Biochemist: Which surface of aspartate ammonia-lyase does this minibinder cover?

Structural biologist: Mainly a helical face, rich in small and nonpolar side chains, against which the binder lays its second and third helices. The structures and binding effects are plausible, but all are computed rather than measured.

Biochemist: The target sequence is: MSNNIRIEEDLLGTREVPADAYYGVHTLRAIENFYISNSKISDVPEFVRGMVMVKKAAALANKELKTIPRKIADTIILACDEVLDNGKCMDQFPVDVFQGGAGTSLNMNTNEVLANIGLELMGHQKGEYQYLNPNDHLNKSQSTNDATRPVSALRFTPR

The binder starts as: MDLFEEVEEEFKEVKKFVDENDDPDPVMKALEDMLADIFSEFLIIFVFLRNNGDPEEYKEIIEFFEELLGEVVDLFLEVAKKFKKEDEQ

Each mutant is compared with the parent sequence, the best so far. Take Asp37→Leu/Val73→Phe. Asp37 has no steady contact, and Val73 rests on target Ala57. Is this a stronger binder?

Structural biologist: No, it is predicted to bind about as well, so the parent stays. Leu37 grazes target Arg155, and Phe73 spreads over target Met53, Lys56 and Ala57. There seems to be room for a ring, but little reward.

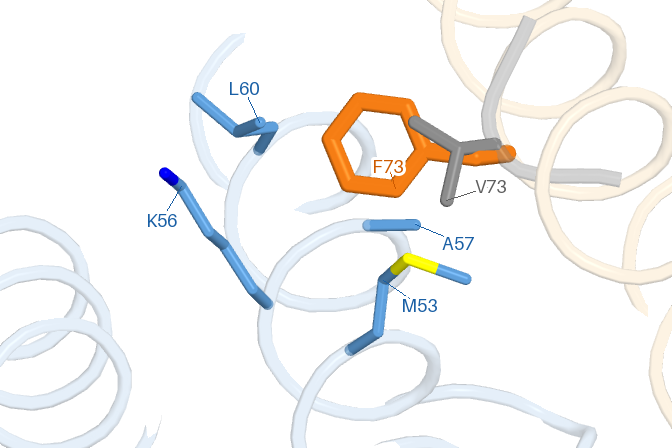
Val73→Phe beside target Met53, Lys56 and Ala57, with the old side chain gray, the new one orange and target residues blue. Dashes in these pictures mark polar contacts in a single prediction; the discussion ignores those that don't recur across predictions.

Biochemist: In the parent, Pro24 touches target Leu65, Phe39 covers target Phe47, Gly50, Met51 and Val54, and Asn51 brushes target Ser39. Does Pro24→Leu/Phe39→Tyr/Asn51→Glu strengthen or weaken the complex?

Structural biologist: It weakens the predicted complex greatly. No reliable arrangement emerges, so the new contacts are unknown. Burying a hydroxyl on that nonpolar patch could be costly, but any of the swaps may be responsible.

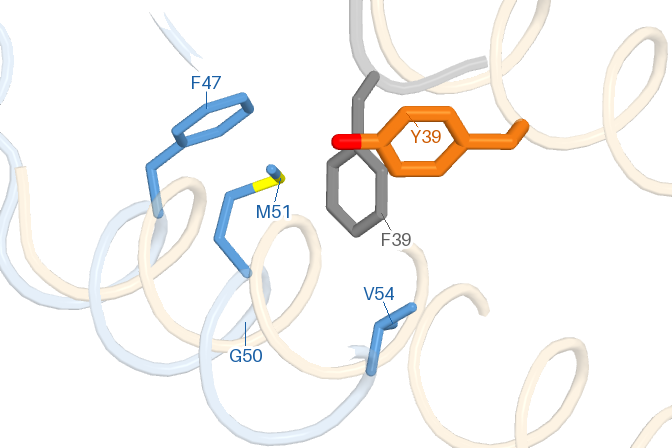
Phe39→Tyr, overlaid on the parent's placement, near target Phe47, Gly50, Met51 and Val54.

Biochemist: Neither Pro26 nor Asp87 holds a target contact. Would Pro26→Glu/Asp87→Gln be worth keeping?

Structural biologist: Yes, predicted binding improves, and this becomes the parent. Glu26 stays off the target and Gln87 only skims target Leu65. Elsewhere some packing is lost, while binder Asp25 and Glu32 form salt bridges with target Lys140 and Lys55. The benefit may be indirect, perhaps because removing proline lets the second helix settle differently.

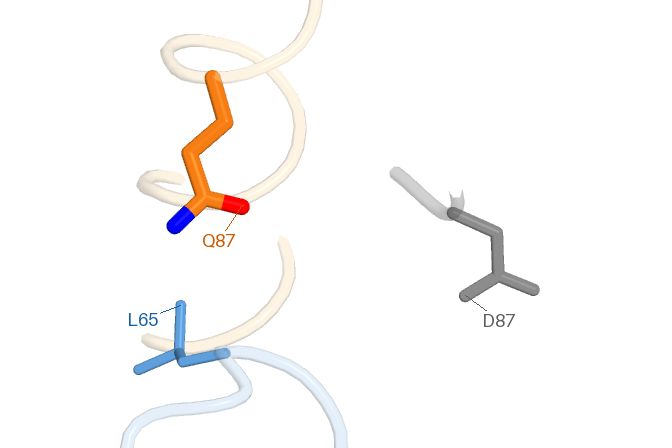
Asp87→Gln near target Leu65, with the old binder overlaid on the new placement.

Biochemist: Consider Asp33→Gln/Ile44→Leu/Phe76→Met. Asp33 is free, Ile44 grazes target Val97 and Phe98, and Phe76 spans target Val54, Ala57, Ala58 and Ala61. Does this mutant bind more strongly?

Structural biologist: No, it is modelled as weaker. Gln33 meets target Arg155 and Leu44 leans on target Phe98, but Met76 retains only Ala58. Alanines leave a shallow surface that a broad ring probably covers better than a flexible chain.

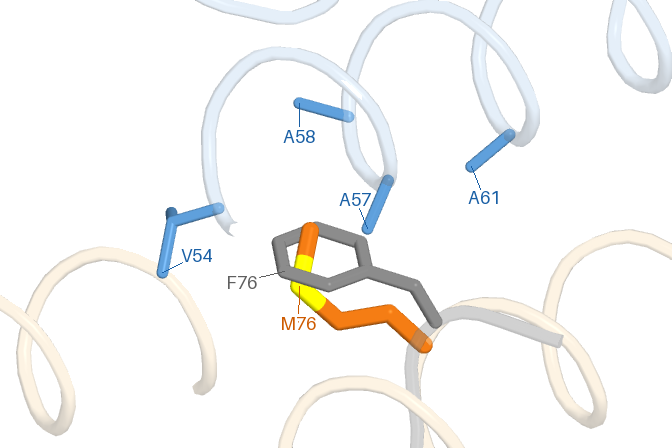
Phe76→Met against target Val54, Ala57, Ala58 and Ala61.

Biochemist: What does Phe46→Ile/Phe76→Tyr do to the complex? Phe46 sits against target Val44 and Phe47, and Phe76 on that same shallow patch.

Structural biologist: It strengthens it in the prediction, so both swaps carry forward. Ile46 keeps only Val44, while Tyr76 preserves the ring's coverage. The contacts don't explain the gain, and neither swap can take sole credit.

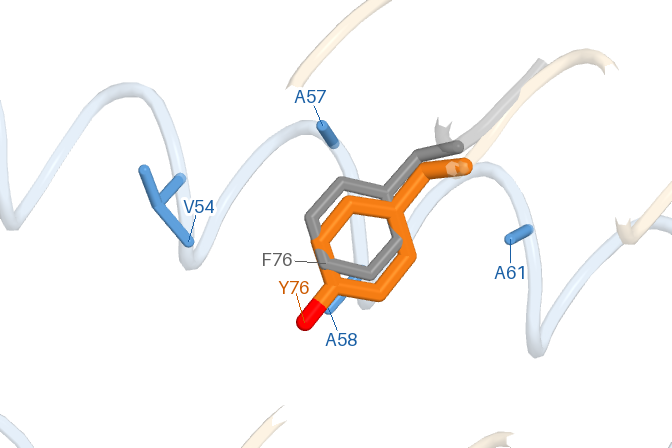
Phe76→Tyr over target Val54, Ala57, Ala58 and Ala61.

Biochemist: Asp25 pairs with target Lys140, and Phe65 lies on target Phe47 and Gly50. Is Asp25→Met/Phe65→Ala worth adopting?

Structural biologist: No, computed binding falls sharply. The binder shifts, Met25 touches target Ser141, and Ala65 reaches nothing steadily. Losing the salt bridge, the aromatic packing or both is the likely cost.

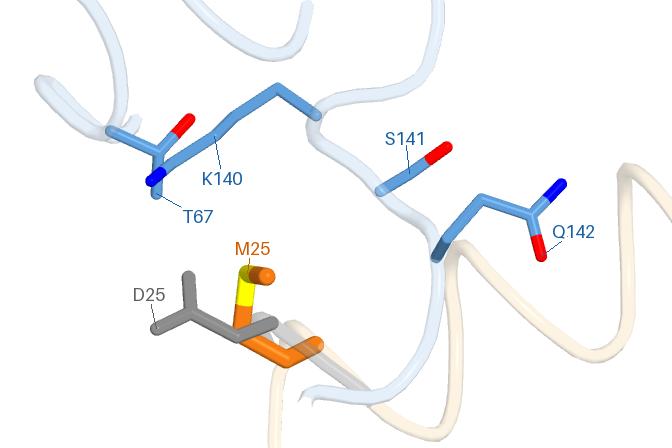
Asp25→Met near target Lys140, Ser141 and Gln142.

Biochemist: Leu3 skims target Arg155, Glu32 touches target Asn139, and Arg50 lies against target Asp43, hydrogen-bonding to its backbone. Is Leu3→Ile/Glu32→His/Arg50→Pro a stronger binder?

Structural biologist: No, it is expected to be far weaker. His32 hydrogen-bonds to target Asn107, but Ile3 and Pro50 have no steady partners. Proline lacks the backbone NH a helix relies on, so it may also distort the second helix.

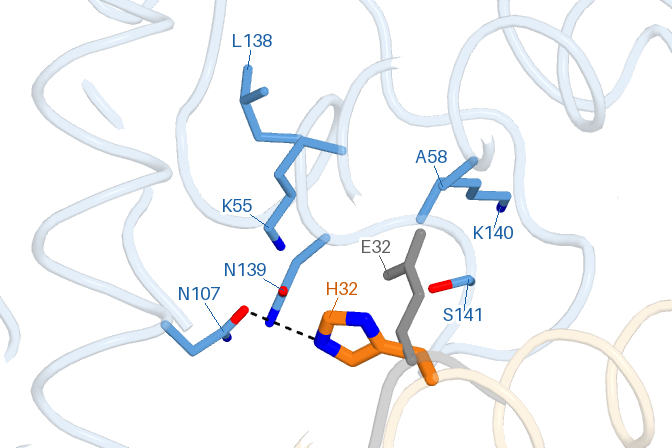
Glu32→His among target Lys55, Asn107, Asn139 and Ser141.

Biochemist: Phe4 is off the interface, Phe39 contacts target Phe47, Met51 and Val54, and Leu69 covers target Gly50. Does Phe4→Asn/Phe39→Met/Leu69→Ala strengthen or weaken things?

Structural biologist: Neither, by prediction, and the parent stands. Asn4 remains clear, Met39 keeps Phe47 and Met51, and Ala69 just reaches target Gly50 and Val54. A flexible nonpolar chain apparently suffices at 39. Binder Arg50 also loses its hydrogen bond, suggesting that this bond alone isn't decisive.

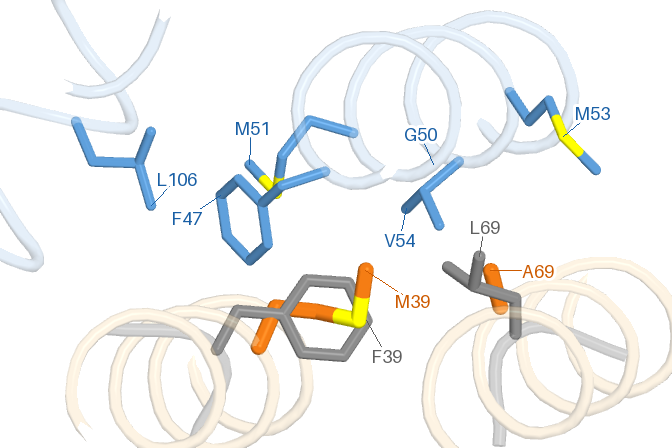
Phe39→Met/Leu69→Ala facing target Phe47, Gly50, Met51 and Val54.

Biochemist: Leu35 now lacks a steady contact, and Ile45 touches target Phe156. Would you keep Leu35→Met/Ile45→Val?

Structural biologist: Yes, modelled binding improves, making this the parent. Met35 reaches target Val54, while Val45 lets go. The binder shifts, bringing its Phe39 onto target Gly50 and its Ile46 from target Val44 to Phe47. Methionine's longer reach may help, though the repositioning could matter as much.

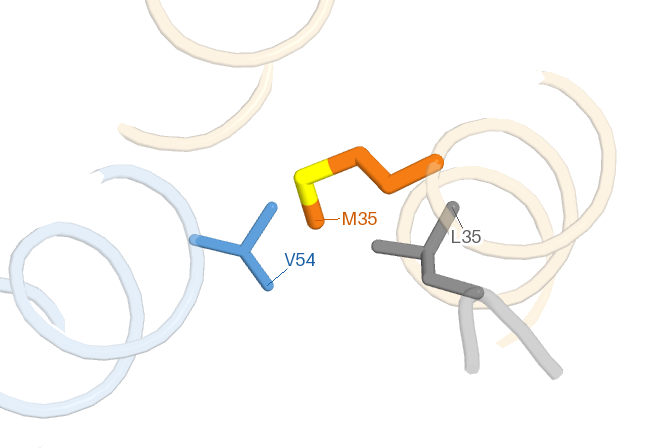
Leu35→Met beside target Val54.

Biochemist: Phe39 covers target Phe47, Gly50, Met51 and Val54, and Leu43 touches target Phe47 and Val97. Does Phe39→Trp/Leu43→Lys bind more tightly?

Structural biologist: No, far more weakly in the prediction. Trp39 trades Val54 for target Leu106, and Lys43 keeps leucine's partners while hydrogen-bonding to the Val97 backbone. But the binder moves, and its Phe65 leaves target Phe47. Extra bulk and a charge amid nonpolar residues may outweigh the added bond.

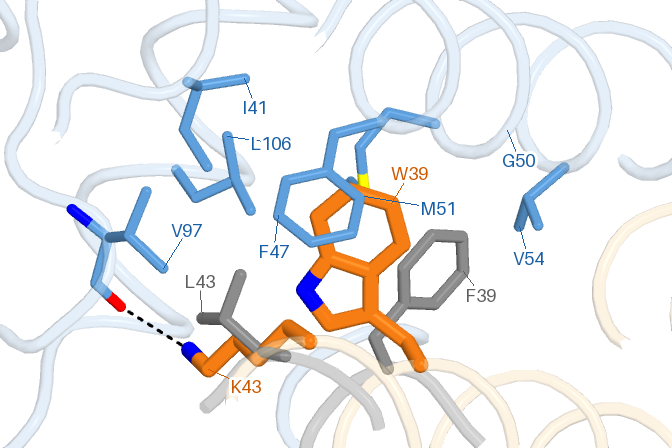
Phe39→Trp/Leu43→Lys around target Phe47, Met51, Val97 and Leu106.

Biochemist: Phe65 rests on target Phe47, and Tyr76 on target Ala57 and Ala61. Is the complex stronger or weaker with Phe65→Tyr/Tyr76→Lys?

Structural biologist: Much weaker, as computed. Tyr65 keeps Phe47 and hydrogen-bonds to the backbone of target Glu46. Lys76 abandons the alanines to hydrogen-bond with target Gln142. As with methionine there, uncovering that patch is a plausible cause, though Tyr65 may contribute.

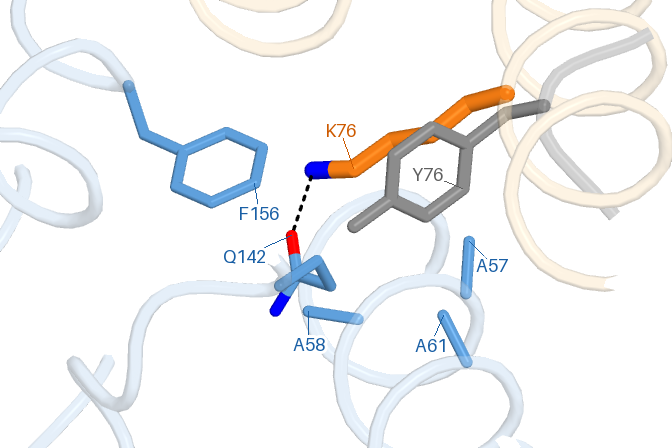
Tyr76→Lys near target Ala57, Ala61 and Gln142.

Biochemist: Leu43 contacts target Phe47 and Val97, Val47 also touches Val97, and Ile62 meets target Glu46. Is Leu43→Ile/Val47→Ser/Ile62→Leu worth keeping?

Structural biologist: Yes, predicted binding improves, and it becomes the parent. Each new residue keeps its predecessor's partners. Binder Phe65 adds target Glu46, and binder Leu69 takes up target Val54 as Phe39 releases it. A subtly better fit is possible, but the contacts single out no swap.

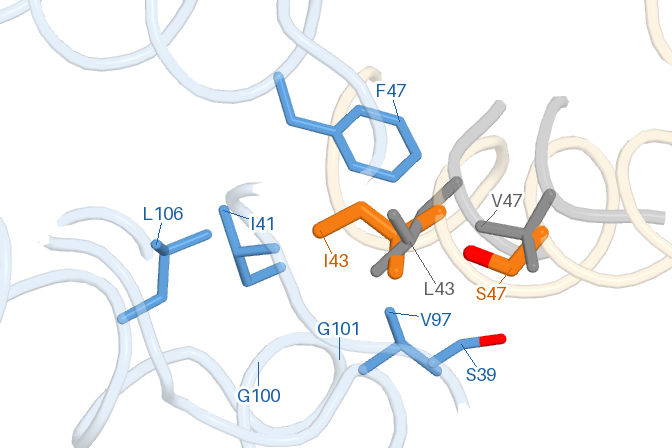
Leu43→Ile/Val47→Ser beside target Phe47 and Val97.

Biochemist: Phe39 lies over target Gly50 and Met51, and Lys84 forms a salt bridge with target Glu64. Is Phe39→Asp/Lys84→His a stronger binder?

Structural biologist: No, it is predicted to be far weaker. Asp39 touches target Phe47, and His84 replaces the salt bridge with a hydrogen bond to the Glu64 backbone. Binder residues 43, 44 and 47 lose their hold on target Val97 and Phe98. A carboxylate probably pays heavily for shedding water here, and the lost ion pair may add to that.

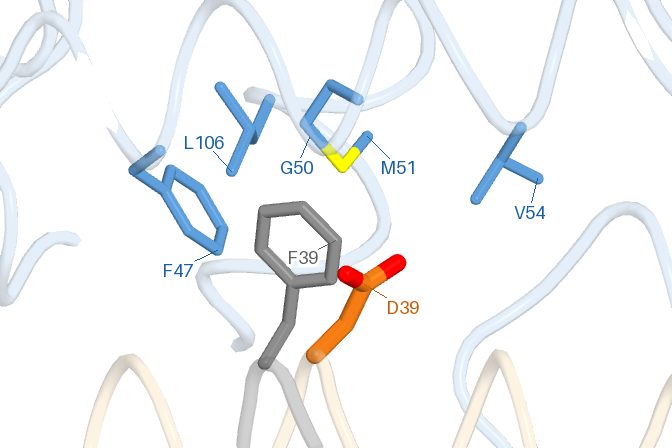
Phe39→Asp facing target Phe47, Gly50 and Met51.

Biochemist: Val14 and Glu20 are off the interface. Glu66 pairs with target Arg49 but sits against the like-charged target Glu46. Does Val14→Trp/Glu20→Asp/Glu66→Phe strengthen or weaken binding?

Structural biologist: It weakens predicted binding greatly. Trp14 grazes target Val151, Asp20 stays clear, and Phe66 lies on target Glu46 and Met53 as the binder shifts. The salt bridge may be worth more than relieving the repulsion, or tryptophan may disturb the binder's own helical packing.

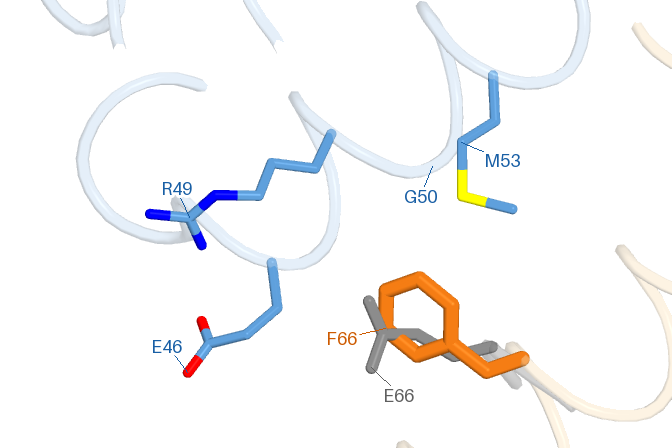
Glu66→Phe near target Glu46, Arg49 and Met53.

Biochemist: Glu32 hydrogen-bonds to target Ser143 and the Gln142 backbone, and Ser40 skims target Gly101. Would Glu32→Asp/Ser40→Asp be worth adopting?

Structural biologist: Not especially, since computed binding barely changes. Asp32 bonds to target Ser141, and Asp40 to the backbone of target Gly103. The binder shifts, gaining packing on target Leu65 but losing the bridge to target Arg49, so gains and losses may cancel.

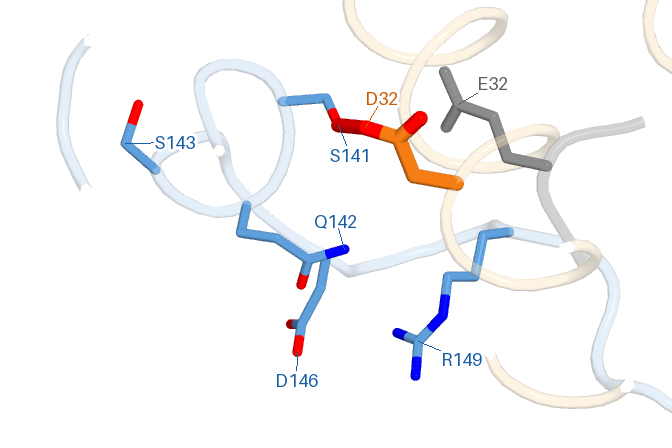
Glu32→Asp beside target Ser141, Gln142 and Ser143.

Biochemist: Which design comes out best overall?

Structural biologist: The current parent, which has a confidently modelled interface and is predicted to bind far better than the start. It carries Pro26→Glu/Leu35→Met/Leu43→Ile/Ile45→Val/Phe46→Ile/Val47→Ser/Ile62→Leu/Phe76→Tyr/Asp87→Gln.

Its sequence is: MDLFEEVEEEFKEVKKFVDENDDPDEVMKALEDMMADIFSEFIIVISFLRNNGDPEEYKEILEFFEELLGEVVDLYLEVAKKFKKEQEQ

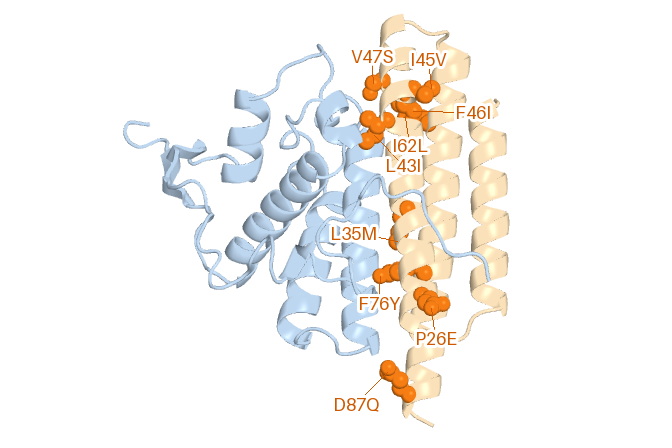
The final complex, with the target pale blue, the binder pale orange and side chains that differ from the start as orange spheres.

Biochemist: So what does this target want from a binder?

Structural biologist: The predictions favor a nonpolar core with polar edges, although swaps made together leave individual roles uncertain. Binder position 39 suits phenylalanine or methionine against target Met51. Methionine at 35 reaches target Val54, aliphatic chains at 43 and 46 meet target Phe47, and phenylalanine at 65 joins them. Position 76 favors an aromatic ring over target Ala57 and Ala61, while 69 and 73 seem more forgiving of size.

At the edges, the favored design keeps an acid at 32 for the target's loop around Gln142, Glu66 for target Arg49, and Lys84 for target Glu64. The predictions argue against charges at 39, 43 or 76, larger rings at 39, trimming 65 to alanine, and proline at 50. New hydrogen bonds do not appear to compensate for disturbing the core.